Minibinder design against 4-hydroxybenzoyl-CoA thioesterase

A tyrosine on a helix, with a proline beside it and a leucine one turn further along, marks this site on 4-hydroxybenzoyl-CoA thioesterase from Pseudomonadota. The binder is a 90-residue helical protein. The structures and effects described here all come from prediction, and no binding has been measured.

Target sequence: MSSNPAACWEFSPAFHDCDPMNVVWHGNYFRYLENARCHLLRQHDYDYPQMLEGGHLWPVVDARIKYIRPLRYGQSLQVDAEVVEWENRLKINYRISDRDSGELLTRAHTIQVAVDVASGEMLYVCPSILWQRLGVQRQ

Starting binder: SDEEDDDESDERIQEVVRLAVRMMRKLQESGGGSELDEDDLAEFRALFRGLSPEQVRRFIRRILRVIREDSSLSYADLVSLFAKILERHQ

Folding the sequences together gives this model.
Amino acid sequence: MSSNPAACWEFSPAFHDCDPMNVVWHGNYFRYLENARCHLLRQHDYDYPQMLEGGHLWPVVDARIKYIRPLRYGQSLQVDAEVVEWENRLKINYRISDRDSGELLTRAHTIQVAVDVASGEMLYVCPSILWQRLGVQRQ
Amino acid sequence: SDEEDDDESDERIQEVVRLAVRMMRKLQESGGGSELDEDDLAEFRALFRGLSPEQVRRFIRRILRVIREDSSLSYADLVSLFAKILERHQ
């Protein structure tokens, strides 16, 4: 329950992420989610090299972002990423918050599935190497 | 003979590796791969799909070694290349 794999990734929006009003354009949020996910997975030695060595790709097949409050240039932000499903798909929940105030600004999730590189087929059950690296038991 | 088949298989794997490296460099230059030649993609897809599962494993090991030894290449480019050859049903 509370032992799900999780990580916190800190960032500030880049100047080029923002419009002239210093507000982050909504499309750039996916880059922040990806960075937080990579940070989490790298801690478990399951980044691109390990996925490829296992013969797998992990395309994102679904994503949702709820824009609660705008992100702005000059803010000190963090993304809290948590793996919540790992049996048939890799689902990660994200929260973006202001580090100074603690205010929740964004909720999101991504869903990835494993694709076998050799066959090009989606795996209905995630490869067990995922569970081993995350330190979790099959759900 | 099995020995002659192995030699031809190794040469085929090396050919696919060379093509993959060339395409990864083009992806870096273009910043996203929308600039890949459709003929190059078709050639790579045909060669790759002609590999047995064991040959695919050997290809992966070899291309990953190339990436580790050449800082101008990235794993992300390889992932992008695979996404293009596997996702598109030309």
């Amino acid at each position: 329950m509370s032992s799900n794999p999780a990580a916190c990734w800190e960032f500030s929006p880049a100047f080029h992420d923002c419009d002239p009003m210093n507000v982050v354009w909504h499309g750039n949020y996916f880059r922040y989610l990806e960075n937080a996910r990579c940070h989490l997975l790298r801690q478990h030695d399951y980044d691109y090299p390990q996925m490829l060595e296992g013969g797998h790709l992990w395309p994102v097949v679904d994503a949702r972002i709820k824009y609660i409050r705008p992100l702005r240039y000059g803010q000190s932000l963090q993304v809290d990423a948590e793996v919540v499903e790992w049996e048939n798909r890799l689902k990660i929940n994200y929260r973006i918050s202001d580090r100074d105030s603690g205010e929740l600004l964004t909720r999101a999730h991504t869903i990835q599935v494993a694709v076998d590189v050799a066959s090009g087929e989606m795996l209905y059950v995630c490869p067990s190497i995922l569970w081993q690296r995350l330190g979790v038991q099959r759900q | 003979s099995d020995e002659e088949d192995d030699d031809e298989s190794d040469e085929r794997i090396q050919e696919v590796v060379r093509l993959a490296v060339r395409m990864m460099r083009k992806l870096q230059e273009s910043g996203g791969g929308s600039e890949l030649d459709e003929d190059d993609l078709a050639e790579f897809r045909a060669l790759f799909r002609g590999l047995s599962p064991e040959q695919v494993r050997r290809f992966i090991r070899r291309i990953l070694r190339v990436i580790r030894e050449d800082s101008s290449l990235s794993y992300a480019d390889l992932v992008s290349l695979f996404a293009k050859i596997l996702e598109r049903h030309q």

At the start, binder helices 3 and 4 cover the target's helical residues Y48, P49, L52 and E53 and its loop residues L57, V117, A118 and G120. Each variant is compared with the parent, the best design up to that point.

Y75A removes an aromatic ring from binder helix 4, where it lies against target Y48 and P49. The predicted effect is positive, and the variant becomes the parent. Alanine still touches both residues, which suggests that the helix passes close enough for a methyl group to do the job.

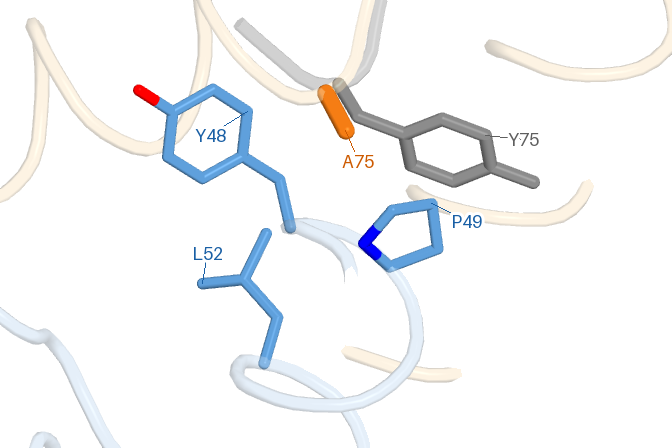
Y75A beside target Y48, P49 and L52, with the old side chain in gray, the new one in orange and target residues in blue. Each close-up shows one of several predicted models, with close polar atoms joined by dashes; the text counts only contacts that most of the models share.

L64I+A75L changes a helix 3 leucine that rests on target L52 and E53, together with the alanine facing Y48 and P49. The pair has a strongly negative predicted effect, and the model cannot place the binder with confidence. Leucine may crowd position 75, or isoleucine, which branches next to the backbone, may fit poorly at 64. The two cannot be separated here.

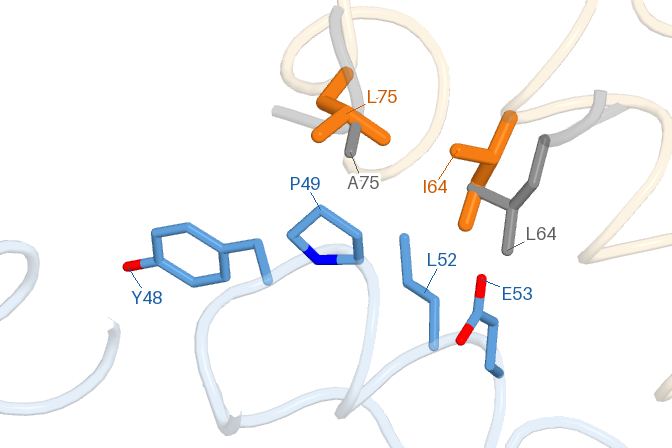
L64I+A75L with target Y48, P49, L52 and E53.

L78R+F82M replaces two helix 4 residues that touch target L52; F82 also reaches target L57 and V117. Here the predicted effect is sharply negative, with no reliable binding arrangement. Burying a charged arginine against leucine is a plausible cause, although the methionine may contribute.

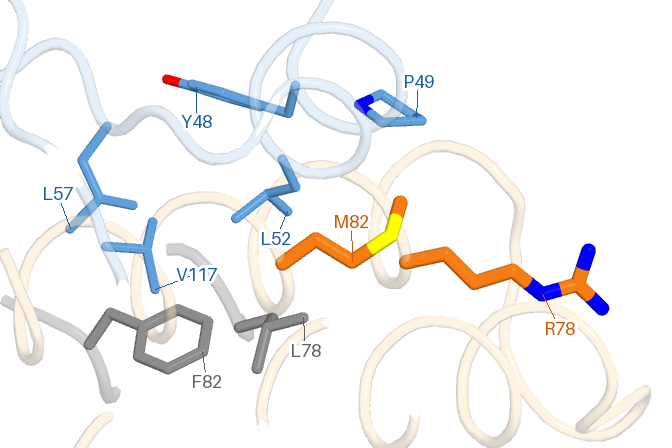
L78R+F82M, overlaid on the parent's pose, with target Y48, P49, L52, L57 and V117.

D5N removes a charge from helix 1, at a position with no lasting target contact. The predicted effect is neutral, and the parent is kept. The asparagine also stays clear of the interface.

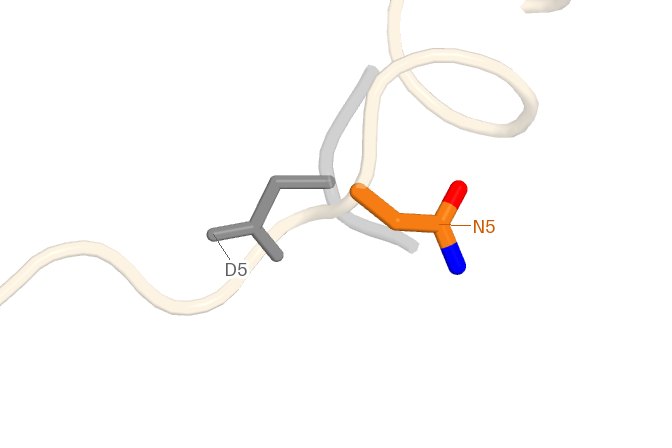
D5N, with no target residue near enough to draw.

L64F puts a ring in place of the leucine on target L52 and E53. For this variant the predicted effect is negative. Phenylalanine keeps both neighbors, but the binder shifts. Its V56 gains target V117, while its A76, F82 and L86 lose target Y48, L57 and G120, respectively. The ring seems to fit only at the expense of packing along helix 4.

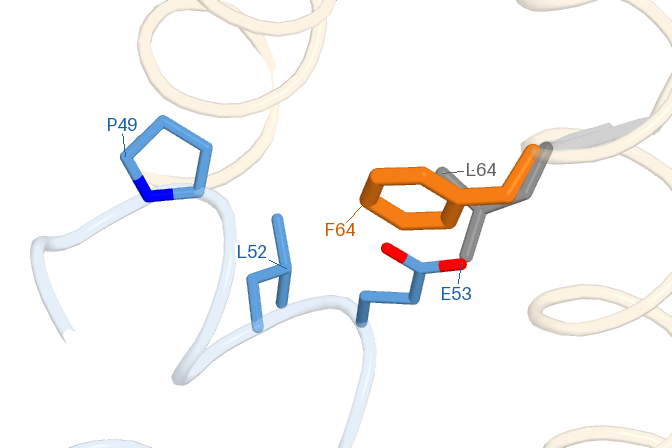
L64F with target P49, L52 and E53, the parent binder overlaid on the new pose.

F82V shrinks the binder residue that spans target L52, L57 and V117. The predicted effect comes out negative. Valine reaches only L57, and binder A75 loses its contact with target Y48. The side chain may be too short for this space, and valine is also a poor helix former.

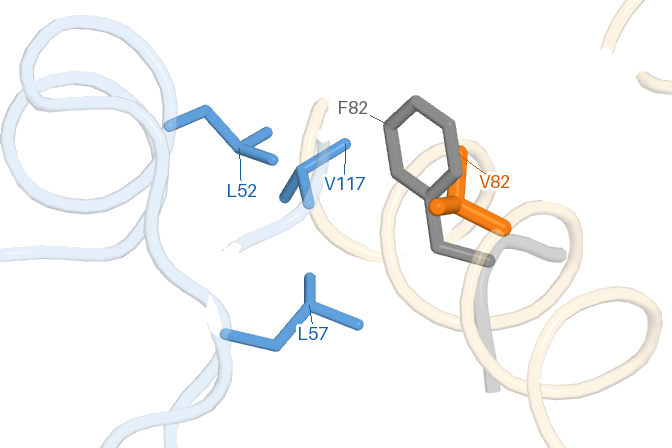
F82V with target L52, L57 and V117.

F82L exchanges the same ring, still on target L52, L57 and V117, for leucine. Its predicted effect is positive, so L82 is carried forward. Like valine, leucine touches only L57, so the contact partners do not explain the difference. Its longer reach and greater helix preference may help it settle where valine does not.

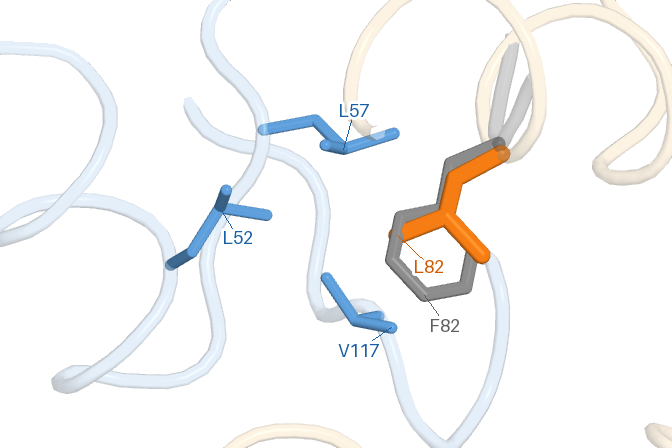
F82L with target L52, L57 and V117.

V79F enlarges a helix 4 valine that, in the current parent, sits among target Y48, L52 and L57. A negative predicted effect follows. The ring keeps these partners and adds target M51 and W58, so touching more of the target is no guarantee of improvement. It may overfill a space that valine already suits.

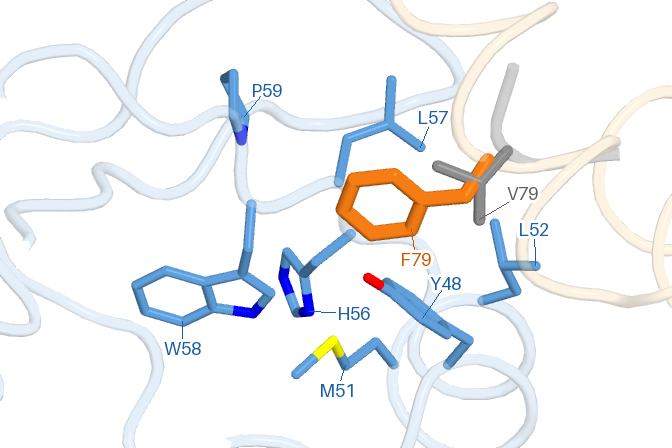
V79F among target Y48, M51, L52, H56, L57, W58 and P59.

A76V adds two methyl groups to a binder residue lying against target Y48. The predicted effect is strongly negative. Valine still touches Y48, but binder L86, further along the helix, loses target G120. That modest change hardly accounts for the size of the effect. Branching so near the backbone may disturb how helix 4 sits.

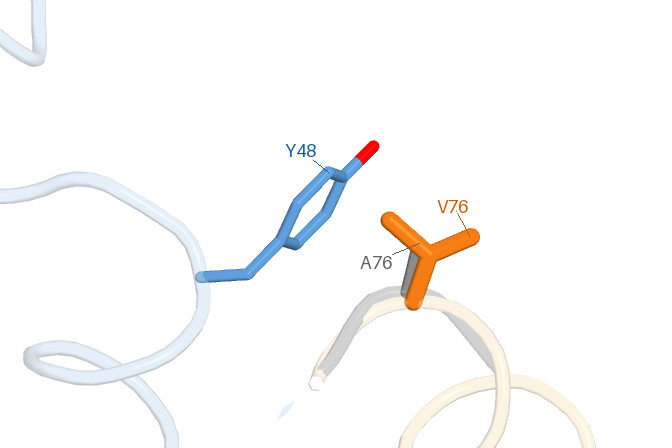
A76V beside target Y48.

V56L+A75L lengthens the helix 3 valine on target A118 and the helix 4 alanine on target Y48 and P49. Together they give a large negative predicted effect. L56 adds target V117 and L75 keeps its partners, but binder I60, L64 and A76 lose target V117, L52 and Y48, respectively. The larger side chains may prop the surfaces apart. A75L appears in two poor variants, which makes it suspect, though it is never tested alone.

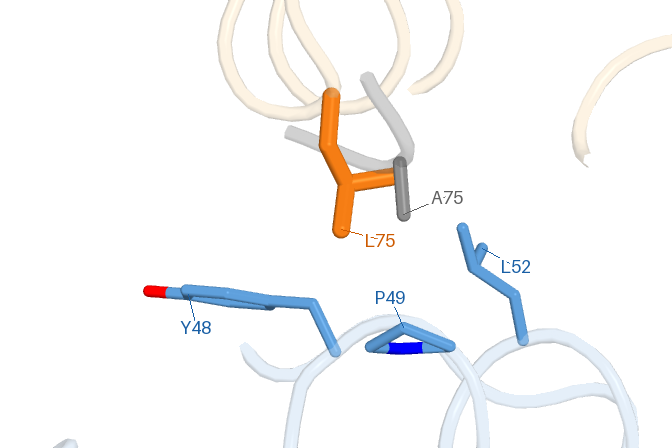
The A75L mutation of V56L+A75L, with target Y48, P49 and L52.

A76K+R88V changes the alanine against target Y48 and a binder loop arginine with no persistent target contact. The predicted effect is positive, and both mutations enter the parent. K76 stays against Y48 and forms a salt bridge with target E34, while V88 meets target P59. Lysine's unbranched stem can lie along a ring while its charge reaches outward, so size alone is probably not the trouble with valine at 76. Either mutation, or both, could supply the gain.

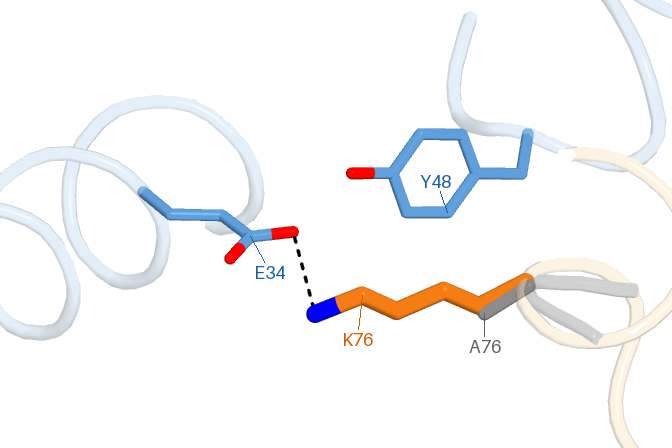
The A76K mutation with target E34 and Y48.

E15A+I60A trims a helix 1 glutamate away from the interface and a helix 3 isoleucine that bridges target L52 and V117. This combination has a negative predicted effect. A15 makes no lasting contact, and A60 only grazes L52. Binder L64 gains target P49, but binder L86 loses target G120. The missing hydrophobic bulk at 60 is the likelier cause, though it is not isolated.

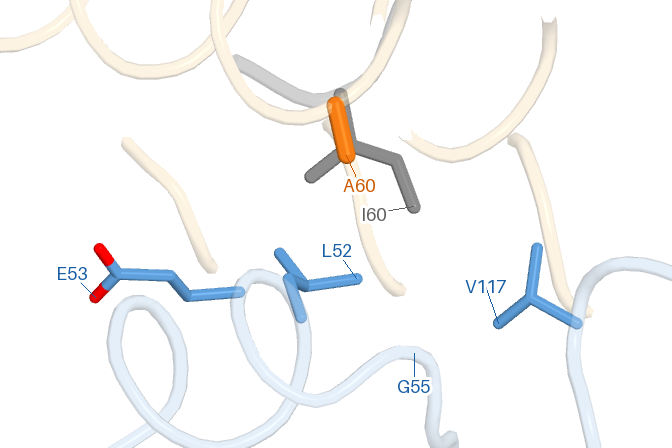
The I60A mutation with target L52, E53, G55 and V117.

D10Q alters a helix 1 aspartate that does not engage the target. The predicted effect is negligible, and the mutation is not retained. Glutamine finds no partner on the target either.

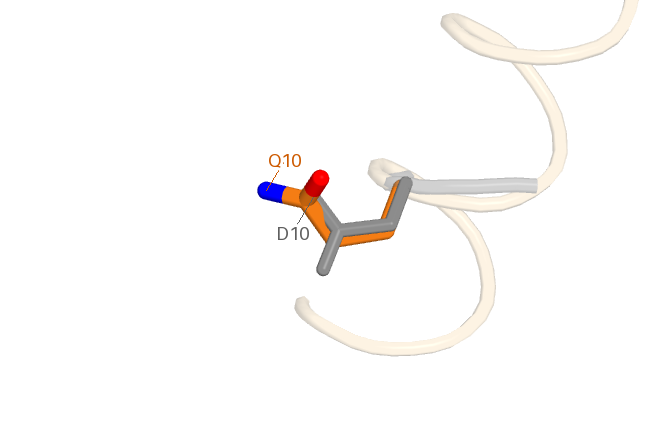
D10Q, with no target residue within drawing range.

A75G+L78M removes the methyl group on target Y48 and P49 and replaces a leucine on target L52. Relative to the parent, the predicted effect is negative. G75 merely brushes Y48 and L52, M78 stays on L52, and binder L64 picks up target P49. Glycine gives up packing and tends to loosen a helix, but the more flexible methionine could share the responsibility.

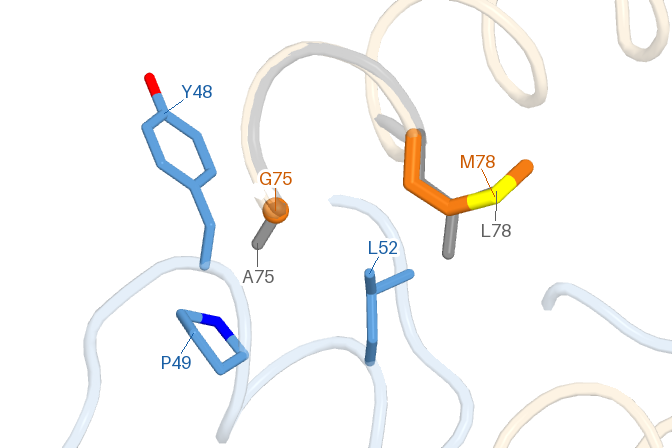
A75G+L78M with target Y48, P49 and L52.

D2P+Q55M changes one residue near the binder's N terminus and one in helix 3, neither in regular contact with the target. Their predicted effect is about nil, and the parent stands. Both new residues remain outside the interface.

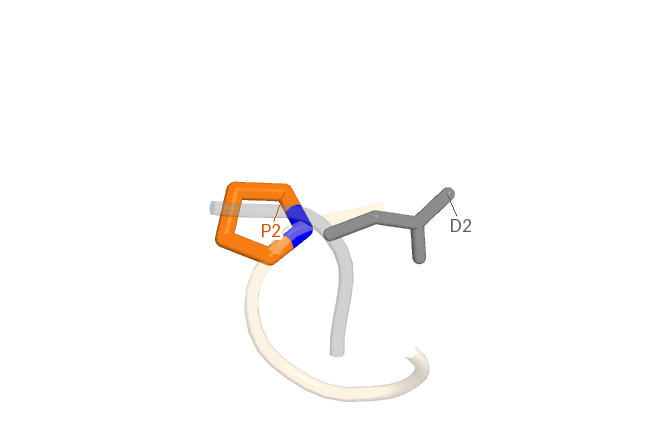
The D2P mutation, with no target residue close enough to show.

L78H swaps the helix 4 leucine on target L52 for a polar ring. The predicted effect is heavily negative. Histidine holds no contact with the target, and the binder moves. Its A75 leaves target Y48 and P49, its F48 leaves target V117, and its K76 comes near the like charge of target R42. New contacts from binder V56 to target V117 and from binder V79 to target P49 do not compensate. As the arginine variant also suggests, position 78 appears to need a nonpolar side chain.

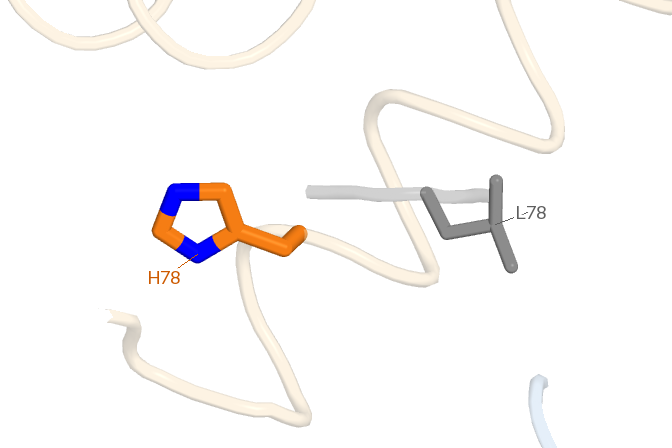
L78H, with the parent binder overlaid on the new pose and no target residue near enough to draw.

The best design overall is the start with Y75A+A76K+F82L+R88V. The combined predicted effect is strongly positive, and the modelled interface is confident.

Final binder: SDEEDDDESDERIQEVVRLAVRMMRKLQESGGGSELDEDDLAEFRALFRGLSPEQVRRFIRRILRVIREDSSLSAKDLVSLLAKILEVHQ

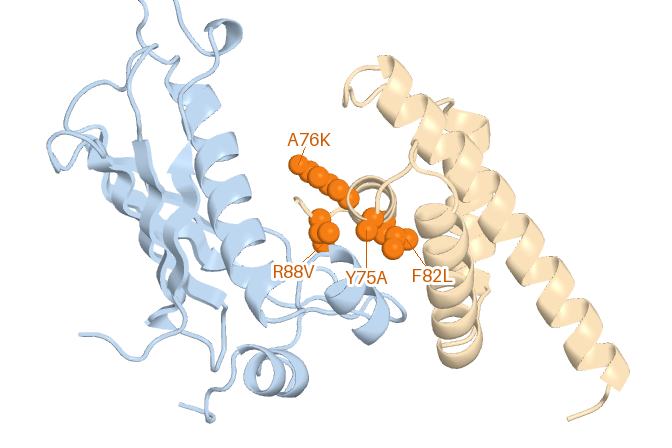
The final complex, with the target in pale blue, the binder in pale orange and the mutated side chains as orange spheres.

The predictions favor a close cover of medium-sized aliphatic side chains around target L52, supplied by binder I60, L64, L78 and V79. Next to target Y48 and P49 they favor alanine at binder 75, and against target L57, leucine at 82 over phenylalanine or valine. Binder F48, V56, I60 and L86 cover the target loop bearing V117, A118 and G120. At the edges, a lysine at 76 reaching target E34 and a valine at 88 on target P59 are favored as a pair.

The predictions argue against phenylalanine at binder 64 or 79, valine at 76 or 82, and polar or charged residues at 78. Leucine or glycine at 75 and alanine at 60 also look unfavorable, though only in combination with other mutations. Changes confined to positions away from the interface make little predicted difference.